The target is a MoaD family protein from Archaeoglobaceae.

Target sequence: MIKVKFPSVFTQITKERKVEVENVKTVKELLDKLFERYPQLKERLIKDGEVTPFINIFVNGEDIRHLKGLDTELKDGDEVTFIPAISGG

Starting minibinder sequence: GLKELLAKGRKIAKRYNKAKADPNVSHELMDRLYDDMRDYYVAVVGYLYSLAPDESLMSPEHRAIFREVVREEQEMMLDHARRLAARRRQ

Folding the sequences together gives this model.
Amino acid sequence: MIKVKFPSVFTQITKERKVEVENVKTVKELLDKLFERYPQLKERLIKDGEVTPFINIFVNGEDIRHLKGLDTELKDGDEVTFIPAISGG
Amino acid sequence: GLKELLAKGRKIAKRYNKAKADPNVSHELMDRLYDDMRDYYVAVVGYLYSLAPDESLMSPEHRAIFREVVREEQEMMLDHARRLAARRRQ
């Protein structure tokens, strides 16, 4: 069971600020399941086949760019948080 | 309306910031106040989206509020992420 926390700007799509997701082993698998459940979320997060730089993904408070990126492993009880990145102006 | 939401948010923020400055605050209280702040941000952003489907369609006043709320939320979530990481290293 993975705990997922959404920023306020996602809740218009998800209708919830948090959800739980089962049976995912990596951040990539988690994203795939979230996009199946919330197709409009993919439009917000993926640009030109890549995760947009305007959203950061954290696992247990650690930015996945400092881990293995989308290959970062997930364990039961882990918390994954989407945090918006402010673009300049 | 929006004025009432913002007034409630200011009260929640005072409690949150006071707790964050307290070196003896429990993780449980800090997390509850964090969730209260997240509920506030969801309520304001949700209200603004109910009036305009995206930022580009908001009035200048509402767009300024939207941008400030999202900026505040980002800072708070990053700060909370640092606290979570520190707890997991203990």
């Amino acid at each position: 069971m993975i705990k997922v926390k959404f920023p306020s700007v996602f809740t218009q799509i998800t209708k919830e600020r948090k959800v739980e997701v089962e049976n995912v082993k990596t951040v990539k698998e988690l994203l795939d399941k979230l996009f199946e459940r919330y197709p409009q979320l993919k439009e917000r997060l993926i640009k030109d086949g890549e995760v947009t730089p305007f959203i950061n993904i954290f696992v247990n408070g650690e930015d996945i760019r400092h881990l293995k990126g989308l290959d970062t492993e997930l364990k039961d009880g882990d918390e994954v948080t989407f945090i918006p990145a402010i673009s300049g102006g | 309306g929006l004025k009432e939401l913002l007034a409630k948010g200011r009260k929640i923020a005072k409690r949150y910031n006071k707790a964050k400055a307290d070196p003896n605050v429990s993780h449980e209280l800090m997390d509850r106040l964090y969730d209260d702040m997240r509920d506030y941000y969801v309520a304001v952003v949700g209200y603004l989206y109910s009036l305009a489907p995206d930022e580009s369609l908001m009035s200048p006043e509402h767009r300024a509020i939207f941008r400030e709320v999202v900026r505040e939320e980002q800072e708070m979530m990053l700060d909370h992420a640092r606290r979570l990481a520190a707890r997991r290293r203990q």

All structures here are computed, and so is every verdict on whether a change helps or harms binding; nothing was measured.

Our first mutant of the binder is D39W+M77A+R88Q, and its predicted affinity is far lower than that of the starting design, our reference. In the reference, Asp39 forms a salt bridge with the target's Arg17, Met77 lies against its Pro7 and Ile83, and Arg88 touches its Asn60. The mutant cannot be placed reliably on the target. Losing a charge pair and losing hydrophobic bulk are both plausible causes.

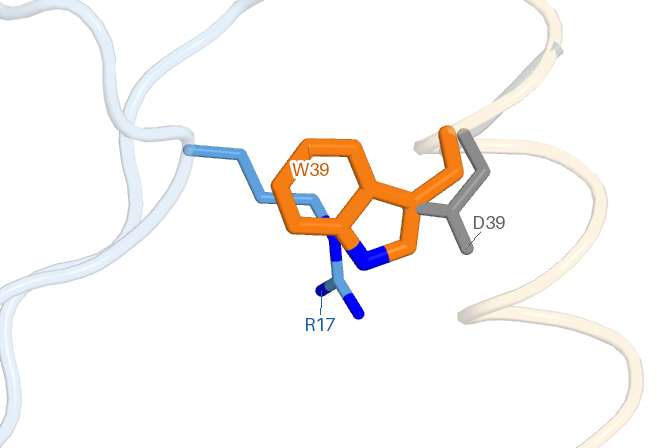
D39W near Arg17, with the mutant overlaid on the reference pose, the old side chain in gray, the new in orange and target residues in blue. The close-ups each come from a single predicted structure, whose polar contacts are dashed; the text counts only contacts that most of the models share.

Y41M+A85M is predicted to bind worse. Binder position 41 only grazes the target's Ser8, as either residue. On helix 3, Ala85 sits against the target's Gly61 and Glu62, while the longer methionine meets Asn60 and Gly61. The binder's Arg38 also loses a backbone hydrogen bond to the target's Arg17, so the effects may extend beyond the swapped sites.

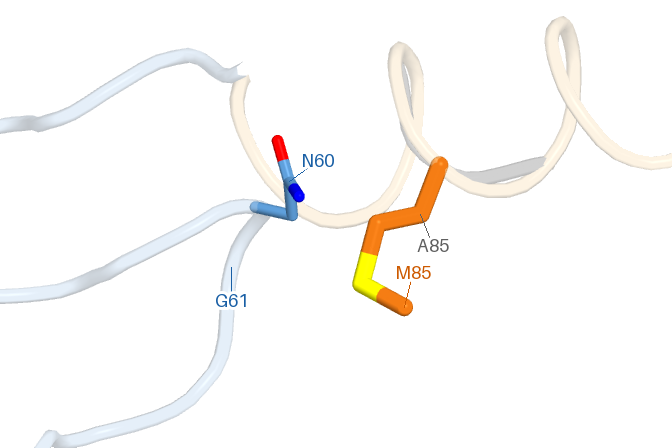
A85M beside the target's Asn60 and Gly61, with the old binder overlaid on the new pose.

With D35G+R71L+E73I, predicted affinity is much lower, and no dependable complex emerges. The binder's Asp35 had paired with the target's Arg17, and Arg71 had rested on its Ile86. Glu73 had hydrogen-bonded to both the side chain and the backbone of the target's Ser8, which an isoleucine side chain cannot do. Glycine may also weaken helix 2, so there are several suspects.

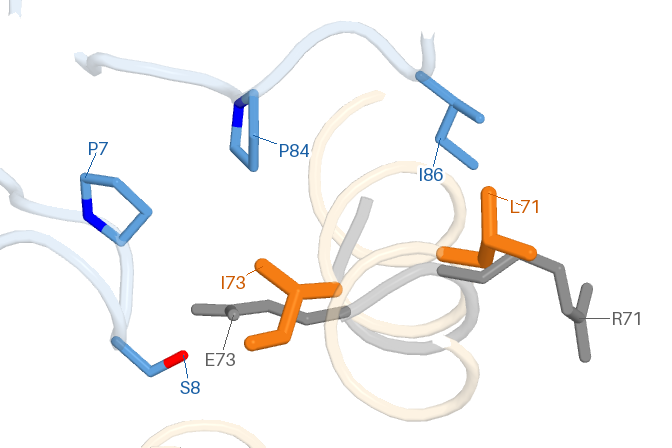
E73I and R71L near the target's Pro7, Ser8, Pro84 and Ile86, with the mutant overlaid on the reference pose.

G46L+M77F is also predicted to bind far worse, again without a trustworthy pose. A rigid ring may not fit where the flexible Met77 settles against the target's Pro7 and Ile83. But Gly46, which has no regular target contact, could matter too, since a leucine there needs room that the binder may lack.

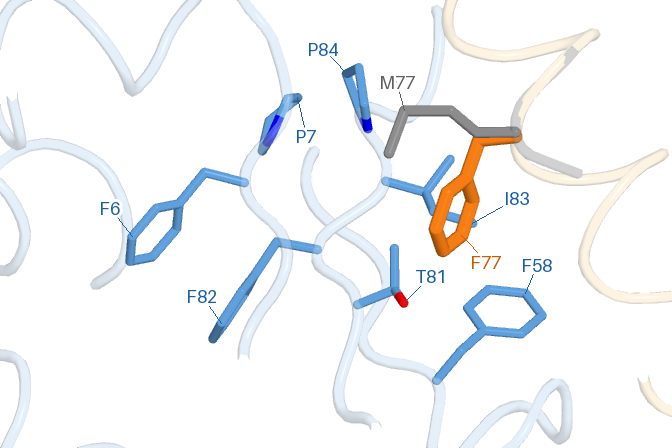
M77F among target residues including Pro7, Phe58 and Ile83, with the mutant overlaid on the reference pose.

Y49W+L78M leaves predicted affinity about the same. Tryptophan keeps Tyr49's contact with the target's Gln12 and also reaches its Val9, although the binder's Val45 and Phe66 lose touch with that valine. Methionine covers the target's Phe58 and Ile83 just as Leu78 did. These conservative swaps seem to trade like for like, and we keep the reference.

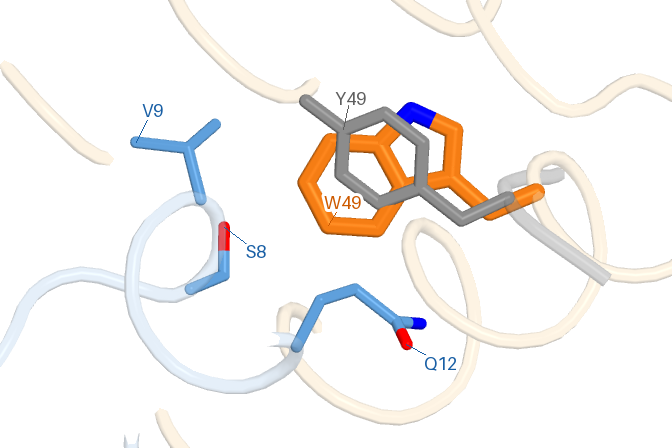
Y49W beside the target's Ser8, Val9 and Gln12.

For E73D+Q74M+L78E, predicted affinity is far lower and the binding mode is unresolved. All three swaps lie on helix 3. Aspartate keeps Glu73's charge but may be too short to reach the target's Ser8. Methionine gives up Gln74's hydrogen bond to the backbone of the target's Pro84. And glutamate puts a charge where Leu78 met the target's Phe58 and Ile83, a hydrophobic surface unlikely to welcome it.

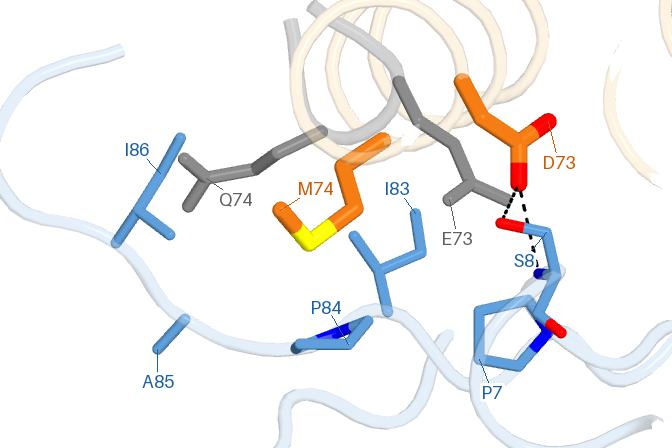
Q74M and E73D with the target's Pro7, Ser8 and Ile83 through Ile86.

R38Q+Q74K is predicted to bind better. The binder's Arg38 had hydrogen-bonded to the target's backbone, but it also held a positive charge close to the target's Lys5 and Arg17. Neutral glutamine still touches Arg17, and relief of that repulsion may explain the gain. Meanwhile Lys74 gives up the bond to the target's Pro84 and lies along Pro84, Ala85 and Ile86, and the binder's Asp35 gains a salt bridge to the target's Lys18. We cannot divide the credit, and both swaps enter the reference.

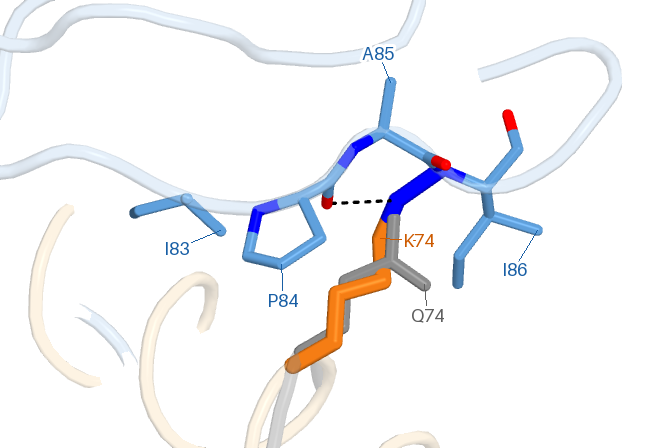
Q74K alongside the target's Ile83, Pro84, Ala85 and Ile86.

E73Y+R89E gives a far lower predicted affinity, and the binder adopts a different pose. Tyr73 has left the target's Pro7 and Ser8, and instead touches Gly61 and hydrogen-bonds to Thr81. Reversing the charge at binder position 89 removes the salt bridge with the target's Glu62. The new contacts evidently do not make up for the old.

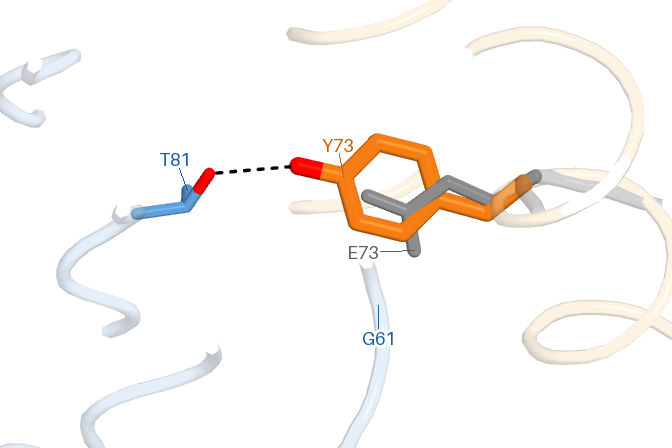
E73Y with the target's Gly61 and Thr81, the old binder overlaid on the new pose.

E73D+L84A is predicted to bind much worse, with no reliable placement. The binder's Leu84 only brushed the target's Asn60, Gly61 and Glu79, so suspicion falls mainly on position 73. Aspartate is just one methylene shorter than glutamate, which suggests that bonding to the target's Ser8 takes the right reach as well as the right chemistry.

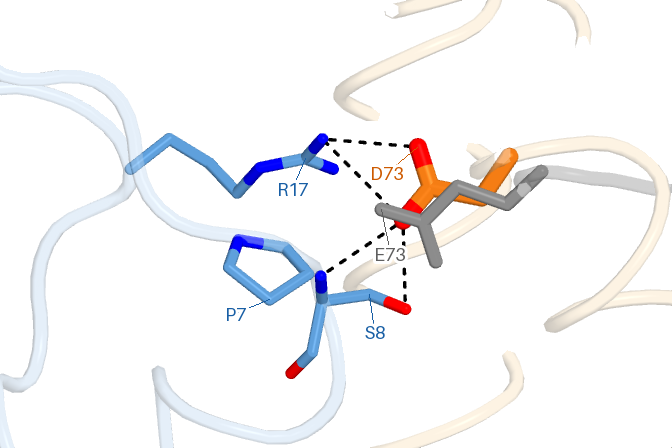
E73D with the target's Pro7, Ser8 and Arg17.

Predicted affinity is higher for H27N+Y41F+K74E. Glu74 stays against the target's Pro84 and Ala85 and adds a hydrogen bond to the backbone of Ile86; a carboxylate can accept a bond from a backbone NH, which lysine cannot. Nearby, the binder's Val70 and Glu73 gain contact with the target's Pro84, and Arg71 with its Ile86. Binder position 27 stays clear of the target, and position 41 still just skims Ser8. Glu74 offers the most visible explanation, though it is not tested alone. All three swaps carry forward.

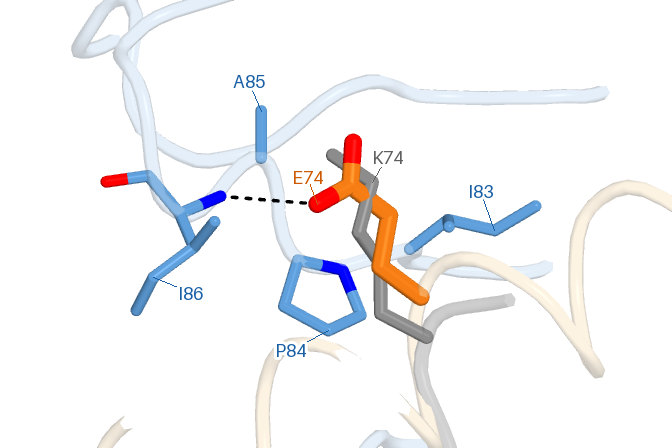
K74E next to the target's Ile83, Pro84, Ala85 and Ile86.

E4K+S59T makes essentially no difference to predicted affinity. Binder position 4 is in helix 1 and position 59 is in a loop, and neither engages the target before or after. That distance probably explains why even a charge reversal is tolerated. The reference stays.

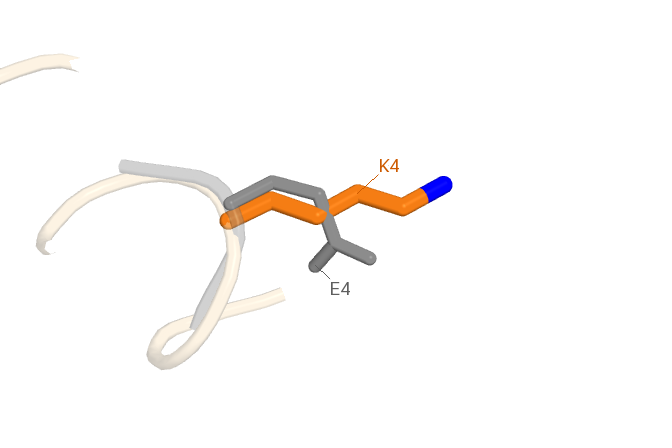
E4K, with no target residue close enough to be drawn.

F41L+Y49E+L84Q is predicted to bind worse. Glu49 trades the tyrosine's contact with the target's Gln12 for a salt bridge with its Arg44. Gln84 still meets the target's Glu79 but loses Asn60, and Leu41 remains marginal to Ser8. Other contacts shift both ways, with the binder's Ala81 leaving the target's Phe58. A new salt bridge, then, does not guarantee a gain, perhaps because exposed charges are already well served by water.

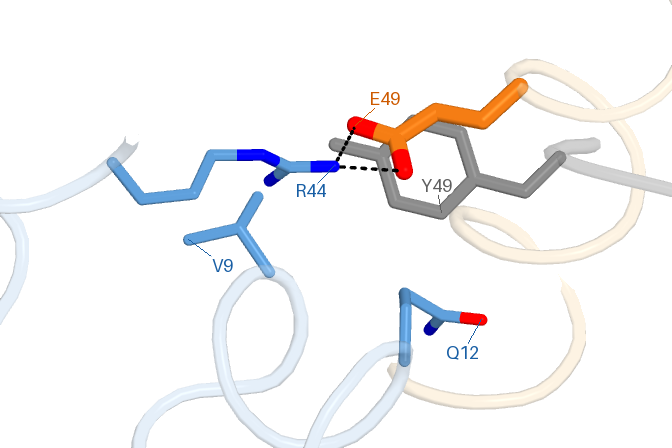
Y49E with the target's Val9, Gln12 and Arg44.

A81G+L84Q lowers predicted affinity too. The binder's Ala81 fits against the target's Phe58 and Gly61, whereas glycine only grazes Gly61. Gln84 loses the leucine's contacts with the target's Asn60 and Glu79, and further along, Arg88 loses a salt bridge to the target's Asp78. This end of helix 3 appears to loosen, through lost nonpolar surface, glycine's flexibility, or both.

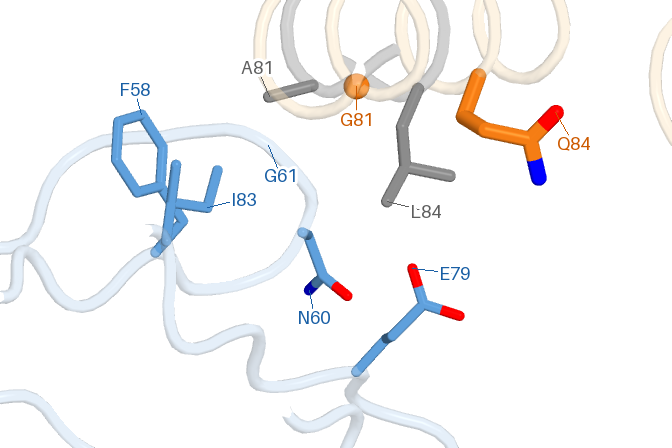
A81G and L84Q facing the target's Phe58, Asn60, Gly61, Glu79 and Ile83.

E74I+R88A is predicted to bind about as well as the reference, and is not adopted. Ile74 gives up the backbone hydrogen bond but lies against the target's Pro84 and Ile86, where hydrophobic contact may compensate. Ala88 loses the arginine's contact with the target's Asn60 and its salt bridge with Asp78. So neither the bond from Glu74 nor the bridge from Arg88 looks essential.

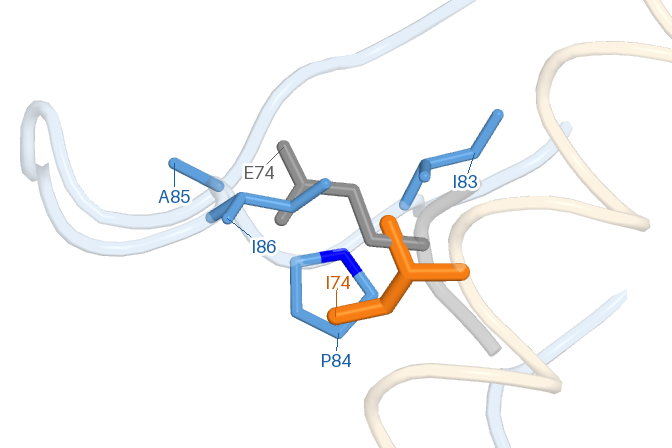
E74I against the target's Ile83, Pro84, Ala85 and Ile86.

With Y49L+E74Y, predicted affinity is far lower. Leu49 still touches the target's Gln12. Tyr74 meets its Ile83, Pro84 and Ile86 without the backbone bond, but isoleucine did without that bond too. More telling, the binder's Val70 loses the target's Pro84 and Ile86, and Phe66 loses Val9. The large ring may push its neighbors away, although losing the aromatic at 49 could also contribute.

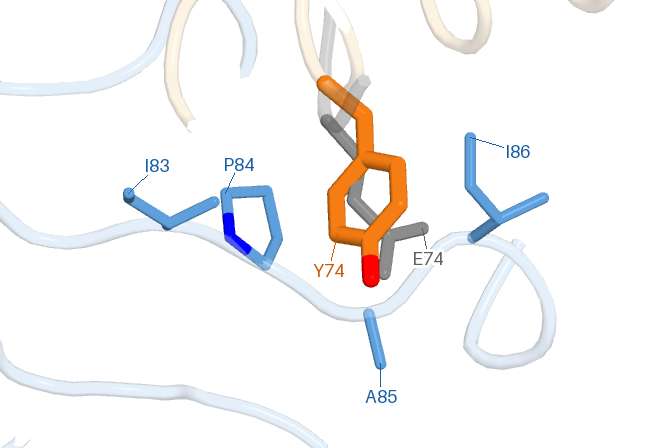
E74Y with the target's Ile83, Pro84, Ala85 and Ile86.

F66W+M77V is predicted to bind far worse. Trp66 keeps the phenylalanine's contact with the target's Val9 and adds Ile86. Val77 still touches the target's Ile83 but no longer reaches Pro7, and the binder's Ala85 and Arg88 lose contacts as well. Alanine, phenylalanine and valine at 77 have each appeared in a much poorer mutant. Each had company, but the pattern suggests that methionine's length and flexibility suit this spot.

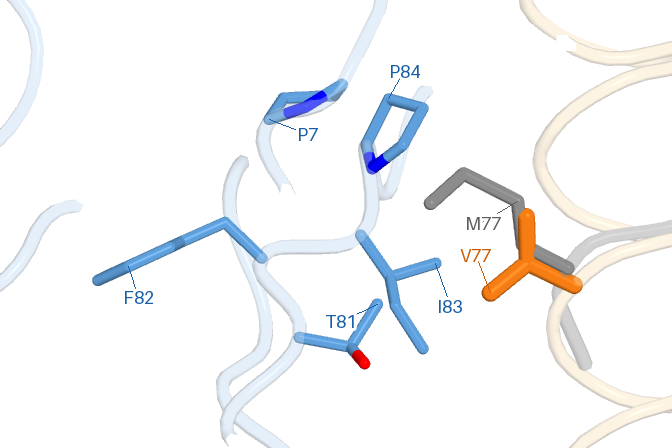
M77V among the target's Pro7 and Thr81 through Pro84.

For I12L+H80Q, predicted affinity is higher. Binder positions 12, in helix 1, and 80, in helix 3, make no lasting contact with the target in either version, so the contacts do not explain the gain. An effect on the binder's own fold is conceivable. Both swaps join the reference.

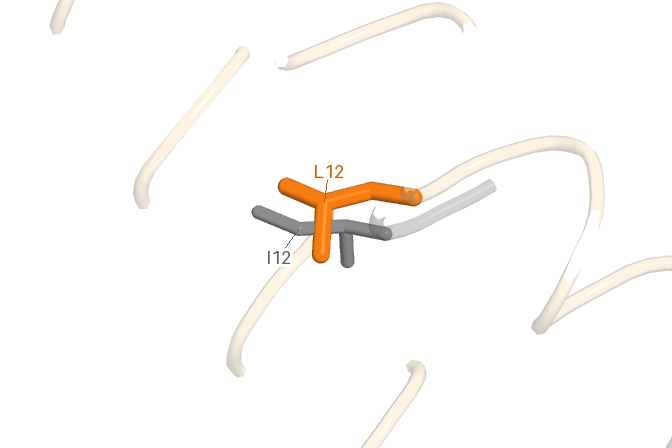
I12L, with no target residue near enough to appear.

F41L+V42S is predicted to bind worse. On helix 2, Val42 nestles against the target's Ser8, Thr11 and Arg17, while the smaller, polar serine hardly reaches them. The binder's Val45 also loses the target's Val9, and Arg67 its Ile86. Leu41, like the phenylalanine, only brushes Ser8. Lost packing at 42 is the simplest reading, though both mutants carrying Leu41 have fared worse.

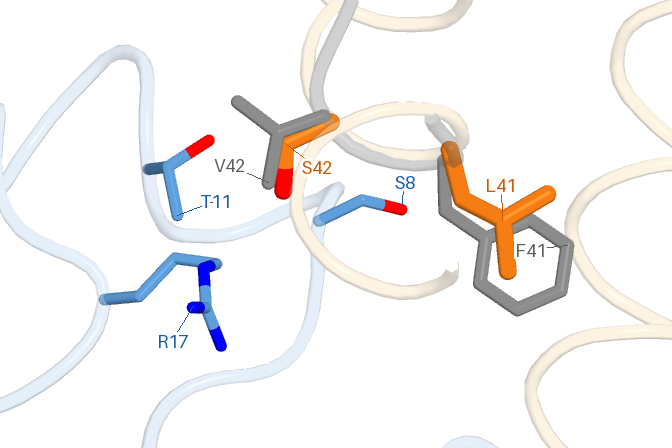
V42S and F41L near the target's Ser8, Thr11 and Arg17.

The best design is therefore the reference carrying I12L+H27N+R38Q+Y41F+Q74E+H80Q relative to the start. It is predicted to bind far better than the starting design, with a confidently modelled interface.

Its sequence: GLKELLAKGRKLAKRYNKAKADPNVSNELMDRLYDDMQDYFVAVVGYLYSLAPDESLMSPEHRAIFREVVREEEEMMLDQARRLAARRRQ

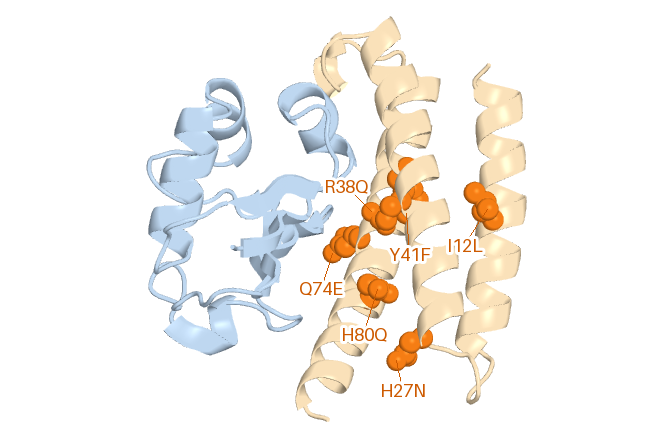
The whole final complex, with the target in pale blue, the binder in pale orange and the side chains that differ from the start as orange spheres.

So what does this target want? Since the swaps came in groups, these preferences are inferences. On the binder's helix 3, the predictions favor glutamate at 73, hydrogen-bonded to the target's Ser8, and methionine at 77, spanning its Pro7 and Ile83. Every mutant that altered either position was predicted to bind far worse. They favor leucine or methionine at 78 over the target's Phe58 and Ile83, alanine at 81 and 85 near its Gly61, and leucine at 84. Position 74, beside the target's Pro84 to Ile86, is more permissive, with glutamate and isoleucine both doing well. The best design also keeps Phe66 against the target's Val9 and Arg89 paired with its Glu62, while Arg88 seems dispensable.

On helix 2, the predictions favor aspartates at 35 and 39 and a neutral glutamine at 38, facing the target's Arg17. They also favor valine at 42 against the target's Ser8 and Thr11, and aromatic residues at 41 and 49.

They argue against a positive charge near the target's Lys5 and Arg17, a charge on its Phe58 and Ile83 patch, and a bulky ring at binder position 74. They also discourage shortening the side chains at 42, 73, 77 and 81, or trading established packing for a salt bridge at the rim.